Sequence changes in a minibinder against a DUF4194 protein

The target is the DUF4194 domain-containing protein from Salinispira pacifica.

Target sequence: MSIMDETNSELSDVLITLLKGTWILRHGDQKQQRLWAILKKRLKAVSNHLELLRLKLIVDEVEGFAHLRGMDIEEGGEGPRLTMRTQLPYRVSYLLVMLRKMLDEYDASDGSHRCVVSTEVIFDRIRLANKDGTNKARMKDEFSADLKKVKDMGFISPIPGDKERVEISRVIKAYVDAALVSSMAEQLEIYAEYANKRYGDSEGAPSE

Starting binder sequence: RPYVYFEQRRRSSSGSGSSEPVATFIFDVEAEDSVDFARRLAKTAEPGLITIIRIYDADGNLVRERIIR

Modelled complex:
Amino acid sequence: MSIMDETNSELSDVLITLLKGTWILRHGDQKQQRLWAILKKRLKAVSNHLELLRLKLIVDEVEGFAHLRGMDIEEGGEGPRLTMRTQLPYRVSYLLVMLRKMLDEYDASDGSHRCVVSTEVIFDRIRLANKDGTNKARMKDEFSADLKKVKDMGFISPIPGDKERVEISRVIKAYVDAALVSSMAEQLEIYAEYANKRYGDSEGAPSE
Amino acid sequence: RPYVYFEQRRRSSSGSGSSEPVATFIFDVEAEDSVDFARRLAKTAEPGLITIIRIYDADGNLVRERIIR
Repeated sequence: MSIMDETNSELSDVLITLLKGTWILRHGDQKQQRLWAILKKRLKAVSNHLELLRLKLIVDEVEGFAHLRGMDIEEGGEGPRLTMRTQLPYRVSYLLVMLRKMLDEYDASDGSHRCVVSTEVIFDRIRLANKDGTNKARMKDEFSADLKKVKDMGFISPIPGDKERVEISRVIKAYVDAALVSSMAEQLEIYAEYANKRYGDSEGAPSE
Repeated sequence: RPYVYFEQRRRSSSGSGSSEPVATFIFDVEAEDSVDFARRLAKTAEPGLITIIRIYDADGNLVRERIIR
């Protein structure tokens, strides 16, 4: 910081966040909103720096998200690539798929633009999917942590004055493809069964 | 840590040179379980998508790769 000016420090903050695999969401927490503002101000600089790493910046200003992908051969030529995919823990990934399913159900039954759901209902769906031998108290603690992670990422929003419900951000549709929701859930359930059998009677189950 | 990398992507269409992955997961597994687990994942591959499954050891070395087209 002391050897960089403020504008370069802001650029570094955005670049490092994206390179860690984190999405930047316009309607995320205060940190995410600050990063979004910097990104819009410095869009060309961010994109130019990423091109040197054979990375393409994906920005959707309407839906309010930004993330990275690797350039293909036609875009970046042959040569080494960085692995820039978001690598989320298993439980967080499962939560996101479940939230996408709930959003789809809401859209099928209601014309409203805001999808508000009970955290208890979300937990019950997670609990039913992991019914084999799992410690319920640990499961509740893990759910709380996972829900906070998803909130910090910007995929759910708290409701002022309402501690029991959250809004599901429609940005989740860009993260979880509608055509693949069922297969993604199946893949995650296969892991849940594996993890339960391997670690189901111990506190040592992987955090993912 | 040993892990299994799972990815599905759309086939490249004419003129598009880039195909964004539509699903990407990292599953932490014990090394002795990784081949069997990867085989179970392979059965979930969606027809019409390219599925890539890679097994990595604890040092991050690629041990095995399977591509289902």

All structures and outcomes here come from a computer model's predictions, not from measurements.

1. What does P21F, in the binder's second strand, do? Result: The variant is predicted to bind better than the start and becomes the running best. Pro21 has no steady partner, whereas Phe21 rests against target Ala174, Tyr175, Val176, Asp177, Leu180 and Met184. The aromatic ring probably helps by covering this largely nonpolar patch.

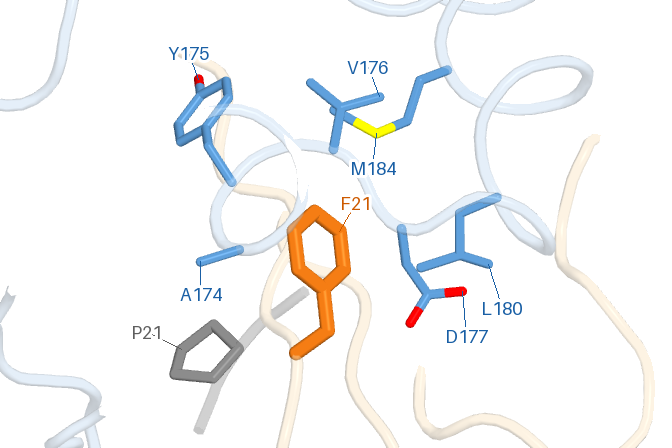
P21F with target Tyr175, Leu180 and Met184, the old binder overlaid on the new pose, showing the old side chain in gray, the new in orange and target residues in blue. Each close-up shows one of several predicted models, with close polar atoms joined by dashes; the text follows the consensus of the predictions, so the two can differ.

2. How does F21L/E30Y fare? Result: It comes out far behind the running best in the prediction. It replaces both the new ring and binder loop residue Glu30, which lies against target Arg198 and hydrogen-bonds to Tyr199. The model cannot place this variant reliably, and neither substitution can be blamed alone.

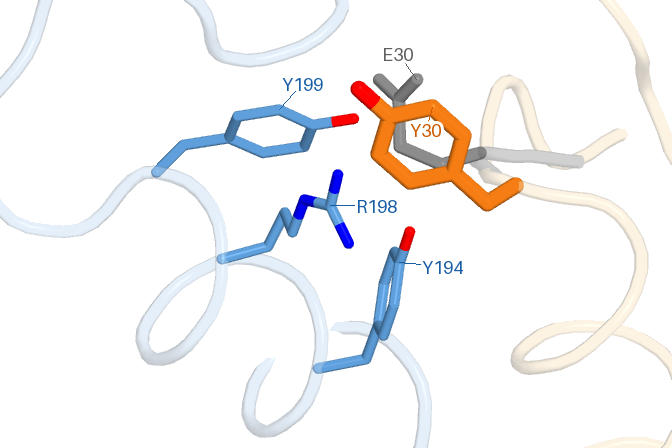
E30Y overlaid on the earlier pose, beside target Tyr194, Arg198 and Tyr199.

3. What happens with F21P/D28P? Result: By the model, the variant is much less likely to bind, and its placement is uncertain. Besides undoing P21F, it removes second-strand Asp28, which forms a salt bridge with target Arg85 and a backbone hydrogen bond to Tyr191. Only D28P separates this sequence from the start, so Pro28, which lacks a backbone NH and suits strands poorly, may add harm of its own.

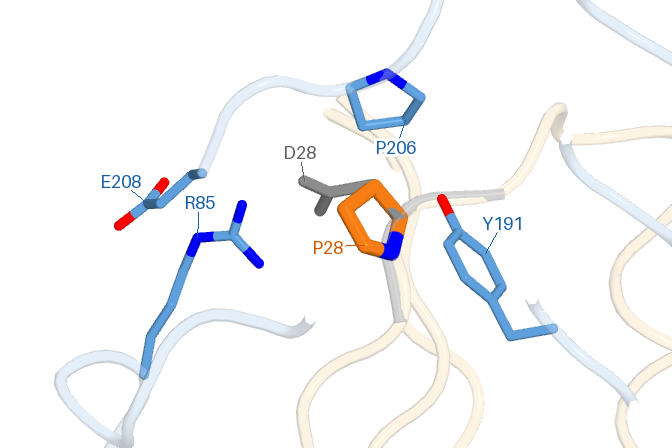
D28P overlaid on the earlier pose, with target Arg85, Tyr191 and Pro206.

4. What is the effect of F25Y/F27I in the second strand? Result: Predicted binding is about the same, and the running best stands. The binder shifts, and residue 25 trades target Ser93, Met184, Gln187 and Leu188 for Tyr90 and Tyr94, while Ile27 keeps Tyr191 but loses Tyr90. New hydrogen bonds from binder Gly17 and Ser19 may offset those lost at Asp28 and Glu30.

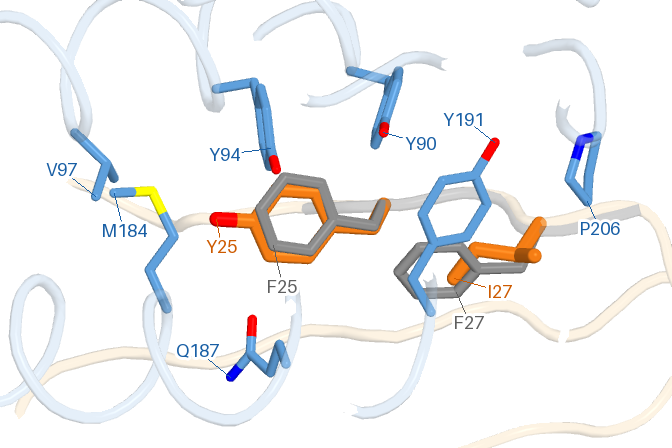
F25Y/F27I among target Tyr90, Tyr94, Met184 and Tyr191, with the old binder overlaid on the new pose.

5. What follows from L41P in the binder's helix? Result: The variant is predicted to bind far worse. Leu41 sits against target Gln187, and with proline there the model finds no dependable arrangement. Proline interrupts helical hydrogen bonding, so it plausibly disturbs the whole helix face that meets the target.

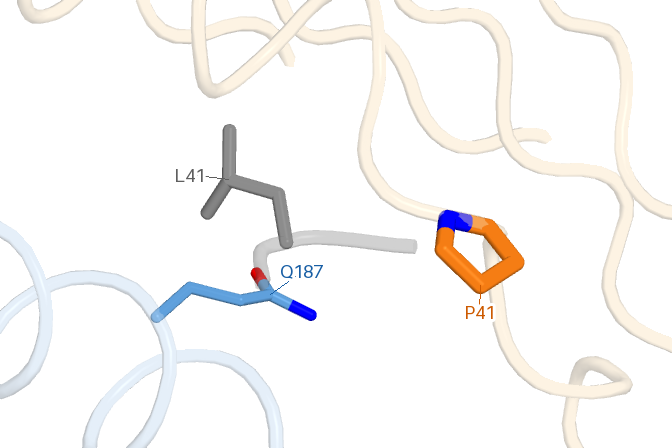
L41P overlaid on the earlier pose, next to target Gln187.

6. How does I26S compare with the running best? Result: The two are about level in the prediction, and the substitution is not kept. Second-strand Ile26 touches target Arg85 and Gln87, while the smaller serine reaches only Gln87. Binder Thr24 gains a backbone hydrogen bond to target Tyr175. A bulky nonpolar side chain seems dispensable at position 26.

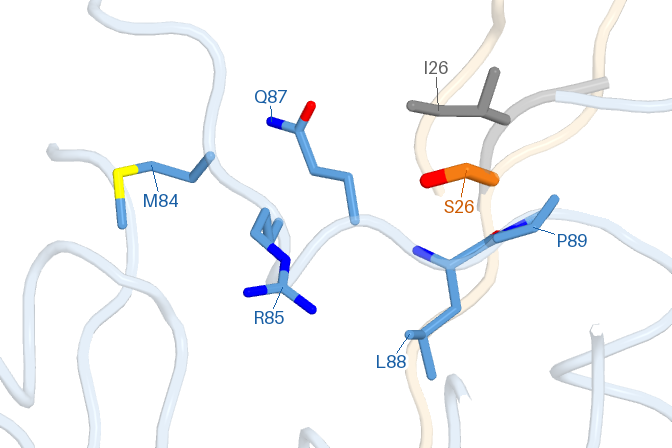
I26S beside target Arg85, Gln87 and Leu88.

7. What does F21V change? Result: This variant is less likely to bind, by the model, so Phe21 stays. The binder moves, and Val21 meets target Arg69 instead of the patch around Tyr175, Leu180 and Met184. Valine is probably too short to cover the surface that the ring does.

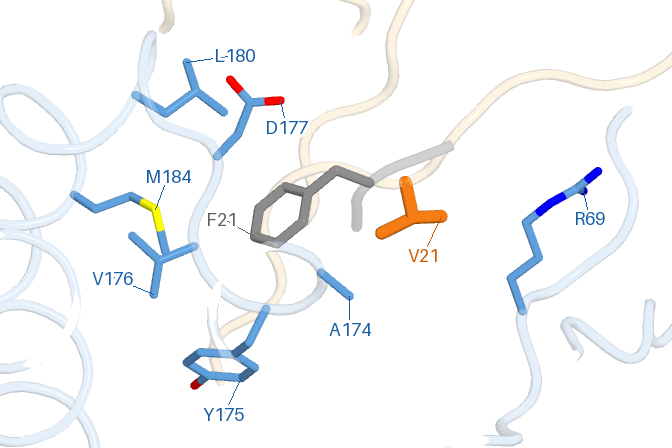
F21V with target Arg69, Tyr175, Leu180 and Met184.

8. What about E20A, in the loop before the binder's second strand? Result: It comes out behind in the prediction. Glu20 leans on target Arg69, but Ala20 makes no lasting contact. The loss of either side-chain size or negative charge could be responsible.

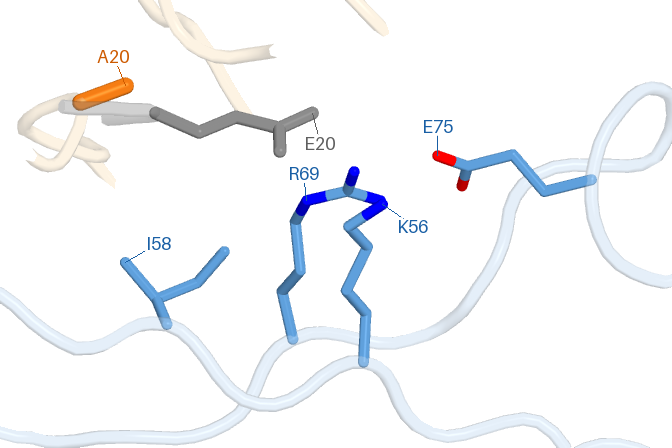
E20A near target Lys56, Ile58 and Arg69.

9. And E20I at the same position? Result: Predicted binding is essentially unchanged, and the running best keeps Glu20. Ile20 gives up target Arg69 and only grazes Ile58. Since uncharged isoleucine holds level where alanine falls back, size may matter more than charge, though so faint a contact explains little.

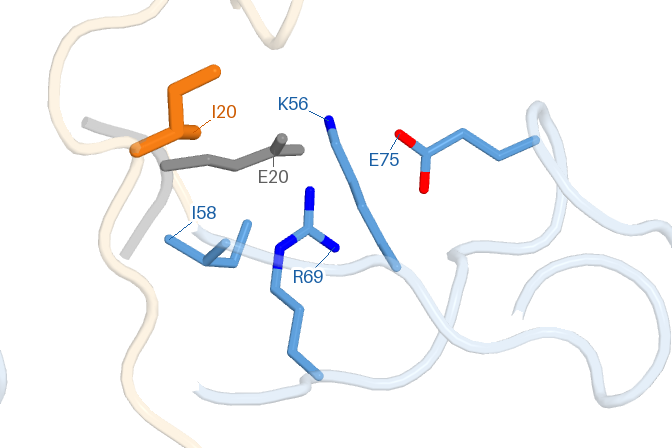
E20I near target Ile58, Arg69 and Glu75.

10. How does S18R/T24V fare? Result: It comes out ahead in the prediction, and both substitutions are carried forward. In the loop, Ser18 has no steady contact, while Arg18 brushes the acidic target residues Asp60 and Glu63. In the strand, Val24 lightly touches target Ser93 and Tyr175 as threonine does, exchanging Gln87 for Leu88. Binder Gly17 and Ser19 gain backbone hydrogen bonds to target Glu61 and Asp60, respectively. Firmer loop anchoring may explain the gain, but neither substitution is tested alone.

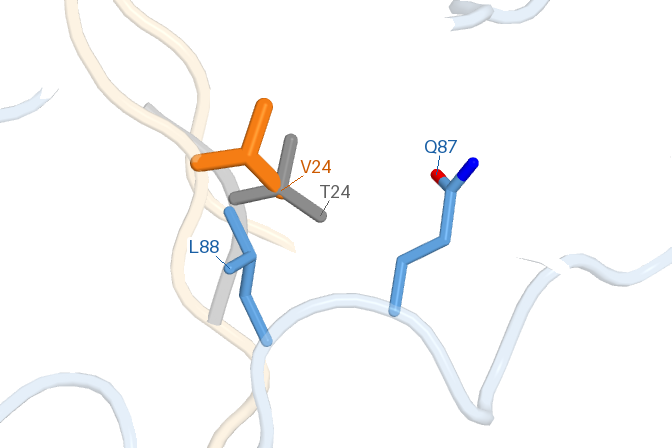
T24V alongside target Gln87 and Leu88.

11. What happens with E20L/A23M? Result: By the model, the variant is more likely to bind, and it becomes the running best. The binder repositions, and residue 20 leaves target Ile58 to nestle among Leu55, Leu68, Arg69, Leu82 and Met84, pairing its backbone with that of Met84. Second-strand Met23 keeps alanine's contact with target Met184 and also reaches Ser93 and Tyr175. Binder Glu7 gains a salt bridge to target Arg85, and binder Arg9 no longer sits near the like-charged target Arg69. Added nonpolar burial and better charge pairing probably both contribute, with credit going to the pair.

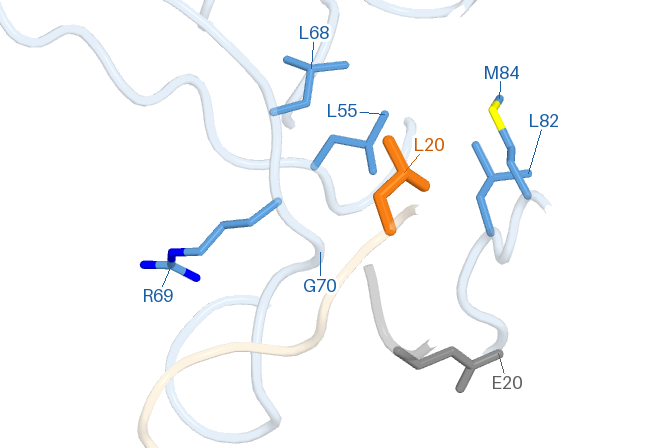
E20L among target Leu55, Leu68, Leu82 and Met84, with the old binder overlaid on the new pose.

12. What is the effect of Q8T/E30V? Result: The variant is predicted to bind much worse than the running best. First-strand Gln8 hydrogen-bonds to target Ser183 and Gln187, whereas the shorter Thr8 retains only the contact with Leu180. Val30 still touches target Tyr199, but loses Glu30's hydrogen bonds to Tyr194 and Tyr199 and its contact with Arg198. Losing polar links at both sites is a likely cause, though their shares are unknown.

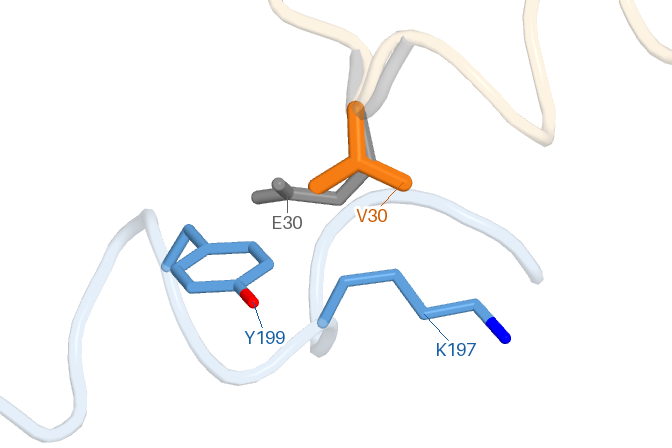
E30V with target Lys197 and Tyr199, the old binder overlaid on the new pose.

13. What does D33Y do in the binder's helix? Result: It falls far behind in the prediction, with no trustworthy placement on the target. Asp33 hydrogen-bonds to target Tyr194 and forms a salt bridge with Arg198. A large neutral ring cannot supply that charge pairing and may also crowd the site.

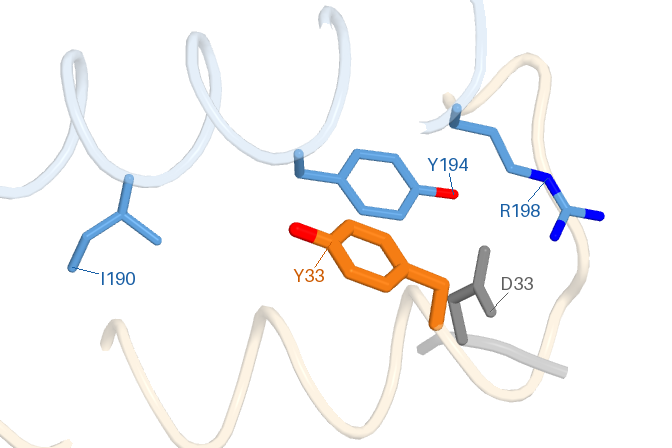
D33Y overlaid on the earlier pose, with target Ile190, Tyr194 and Arg198.

14. How does F25K compare? Result: The model makes it far less likely to bind and settles on no clear complex. Phe25 lies against target Ser93, Met184, Gln187 and Leu188. Lysine would put a charge next to the nonpolar methionine and leucine, which is presumably costly.

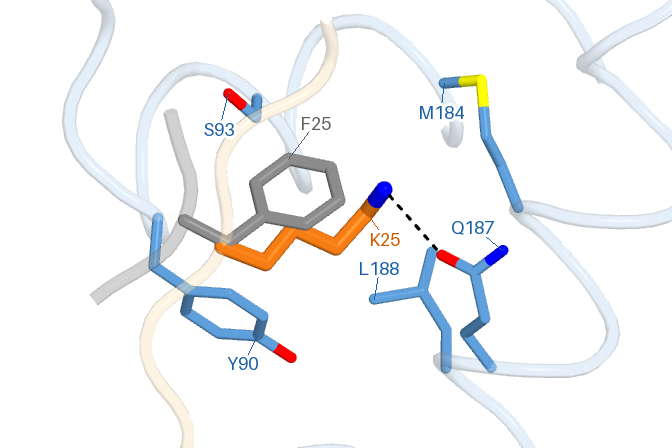
F25K among target Ser93, Met184, Gln187 and Leu188.

15. And F25I at the same position? Result: The variant is predicted to bind better and takes over as the running best. Ile25 keeps target Ser93 and Leu188 while giving up Met184 and Gln187. Elsewhere, binder Tyr5 gains target Gln87, and binder Phe21 gains target Leu19 and Ala174. A compact, branched side chain suits a strand and may let its neighbors settle more closely.

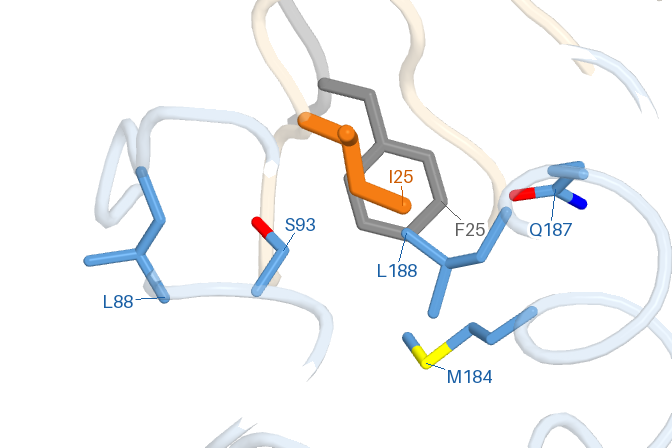
F25I among target Leu88, Ser93, Met184 and Leu188.

16. What follows from I25Y/E32Q? Result: It comes out far behind in the prediction and is not kept. The binder shifts as Tyr25 leaves target Ser93 and Leu188 for Tyr90 and Tyr191, hydrogen-bonding to Gln187. In the binder's helix, Gln32 lacks Glu32's salt bridge to target Arg198, and binder Glu7 loses its bridge to target Arg85. Tyr25 is tolerated in variant 4, in a different sequence, so the drop could reflect its new surroundings, the lost charge or both.

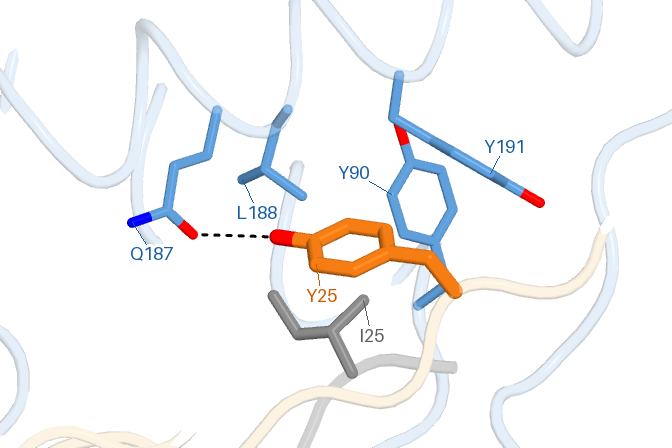
I25Y with target Tyr90, Gln187, Leu188 and Tyr191, the old binder overlaid on the new pose.

The overall best is variant 15, which carries S18R/E20L/P21F/A23M/T24V/F25I. It is predicted to bind far better than the start, and its interface is modelled with confidence.

Final binder sequence: RPYVYFEQRRRSSSGSGRSLFVMVIIFDVEAEDSVDFARRLAKTAEPGLITIIRIYDADGNLVRERIIR

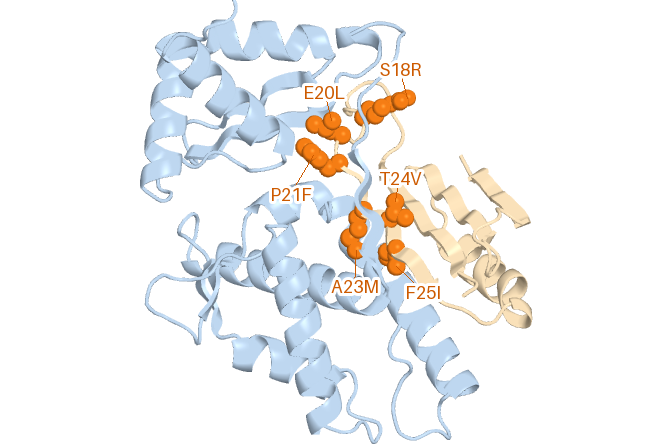
The whole final complex, with the target in pale blue, the binder in pale orange and side chains that differ from the start as orange spheres.

The predictions favor a binder that pairs its backbone with a target strand: binder Leu20, Val22, Val24 and Ile26 hydrogen-bond along target Met84 to Tyr90. Nonpolar side chains fill the surfaces alongside. Binder Leu20 meets target Leu55, Leu68 and Leu82, and an aromatic ring at 21 reaches target Leu19, Ala174 and Tyr175. A long methionine at 23 spans target Ser93, Tyr175 and Met184, while a compact isoleucine at 25 suits target Ser93 and Leu188. The side chain at binder position 26 appears less demanding.

Along the target's helix, the favored designs keep binder Phe27 and Phe37 against target Tyr191, and binder Gln8 hydrogen-bonded to target Gln187. They also keep the binder's acidic Glu30, Glu32 and Asp33 around target Tyr194, Arg198 and Tyr199, though of these only Asp33 is tested alone. In the binder, the predictions argue against alanine at 20, valine at 21, lysine at 25, neutral replacements in the acidic cluster, and proline at 41 and probably at 28.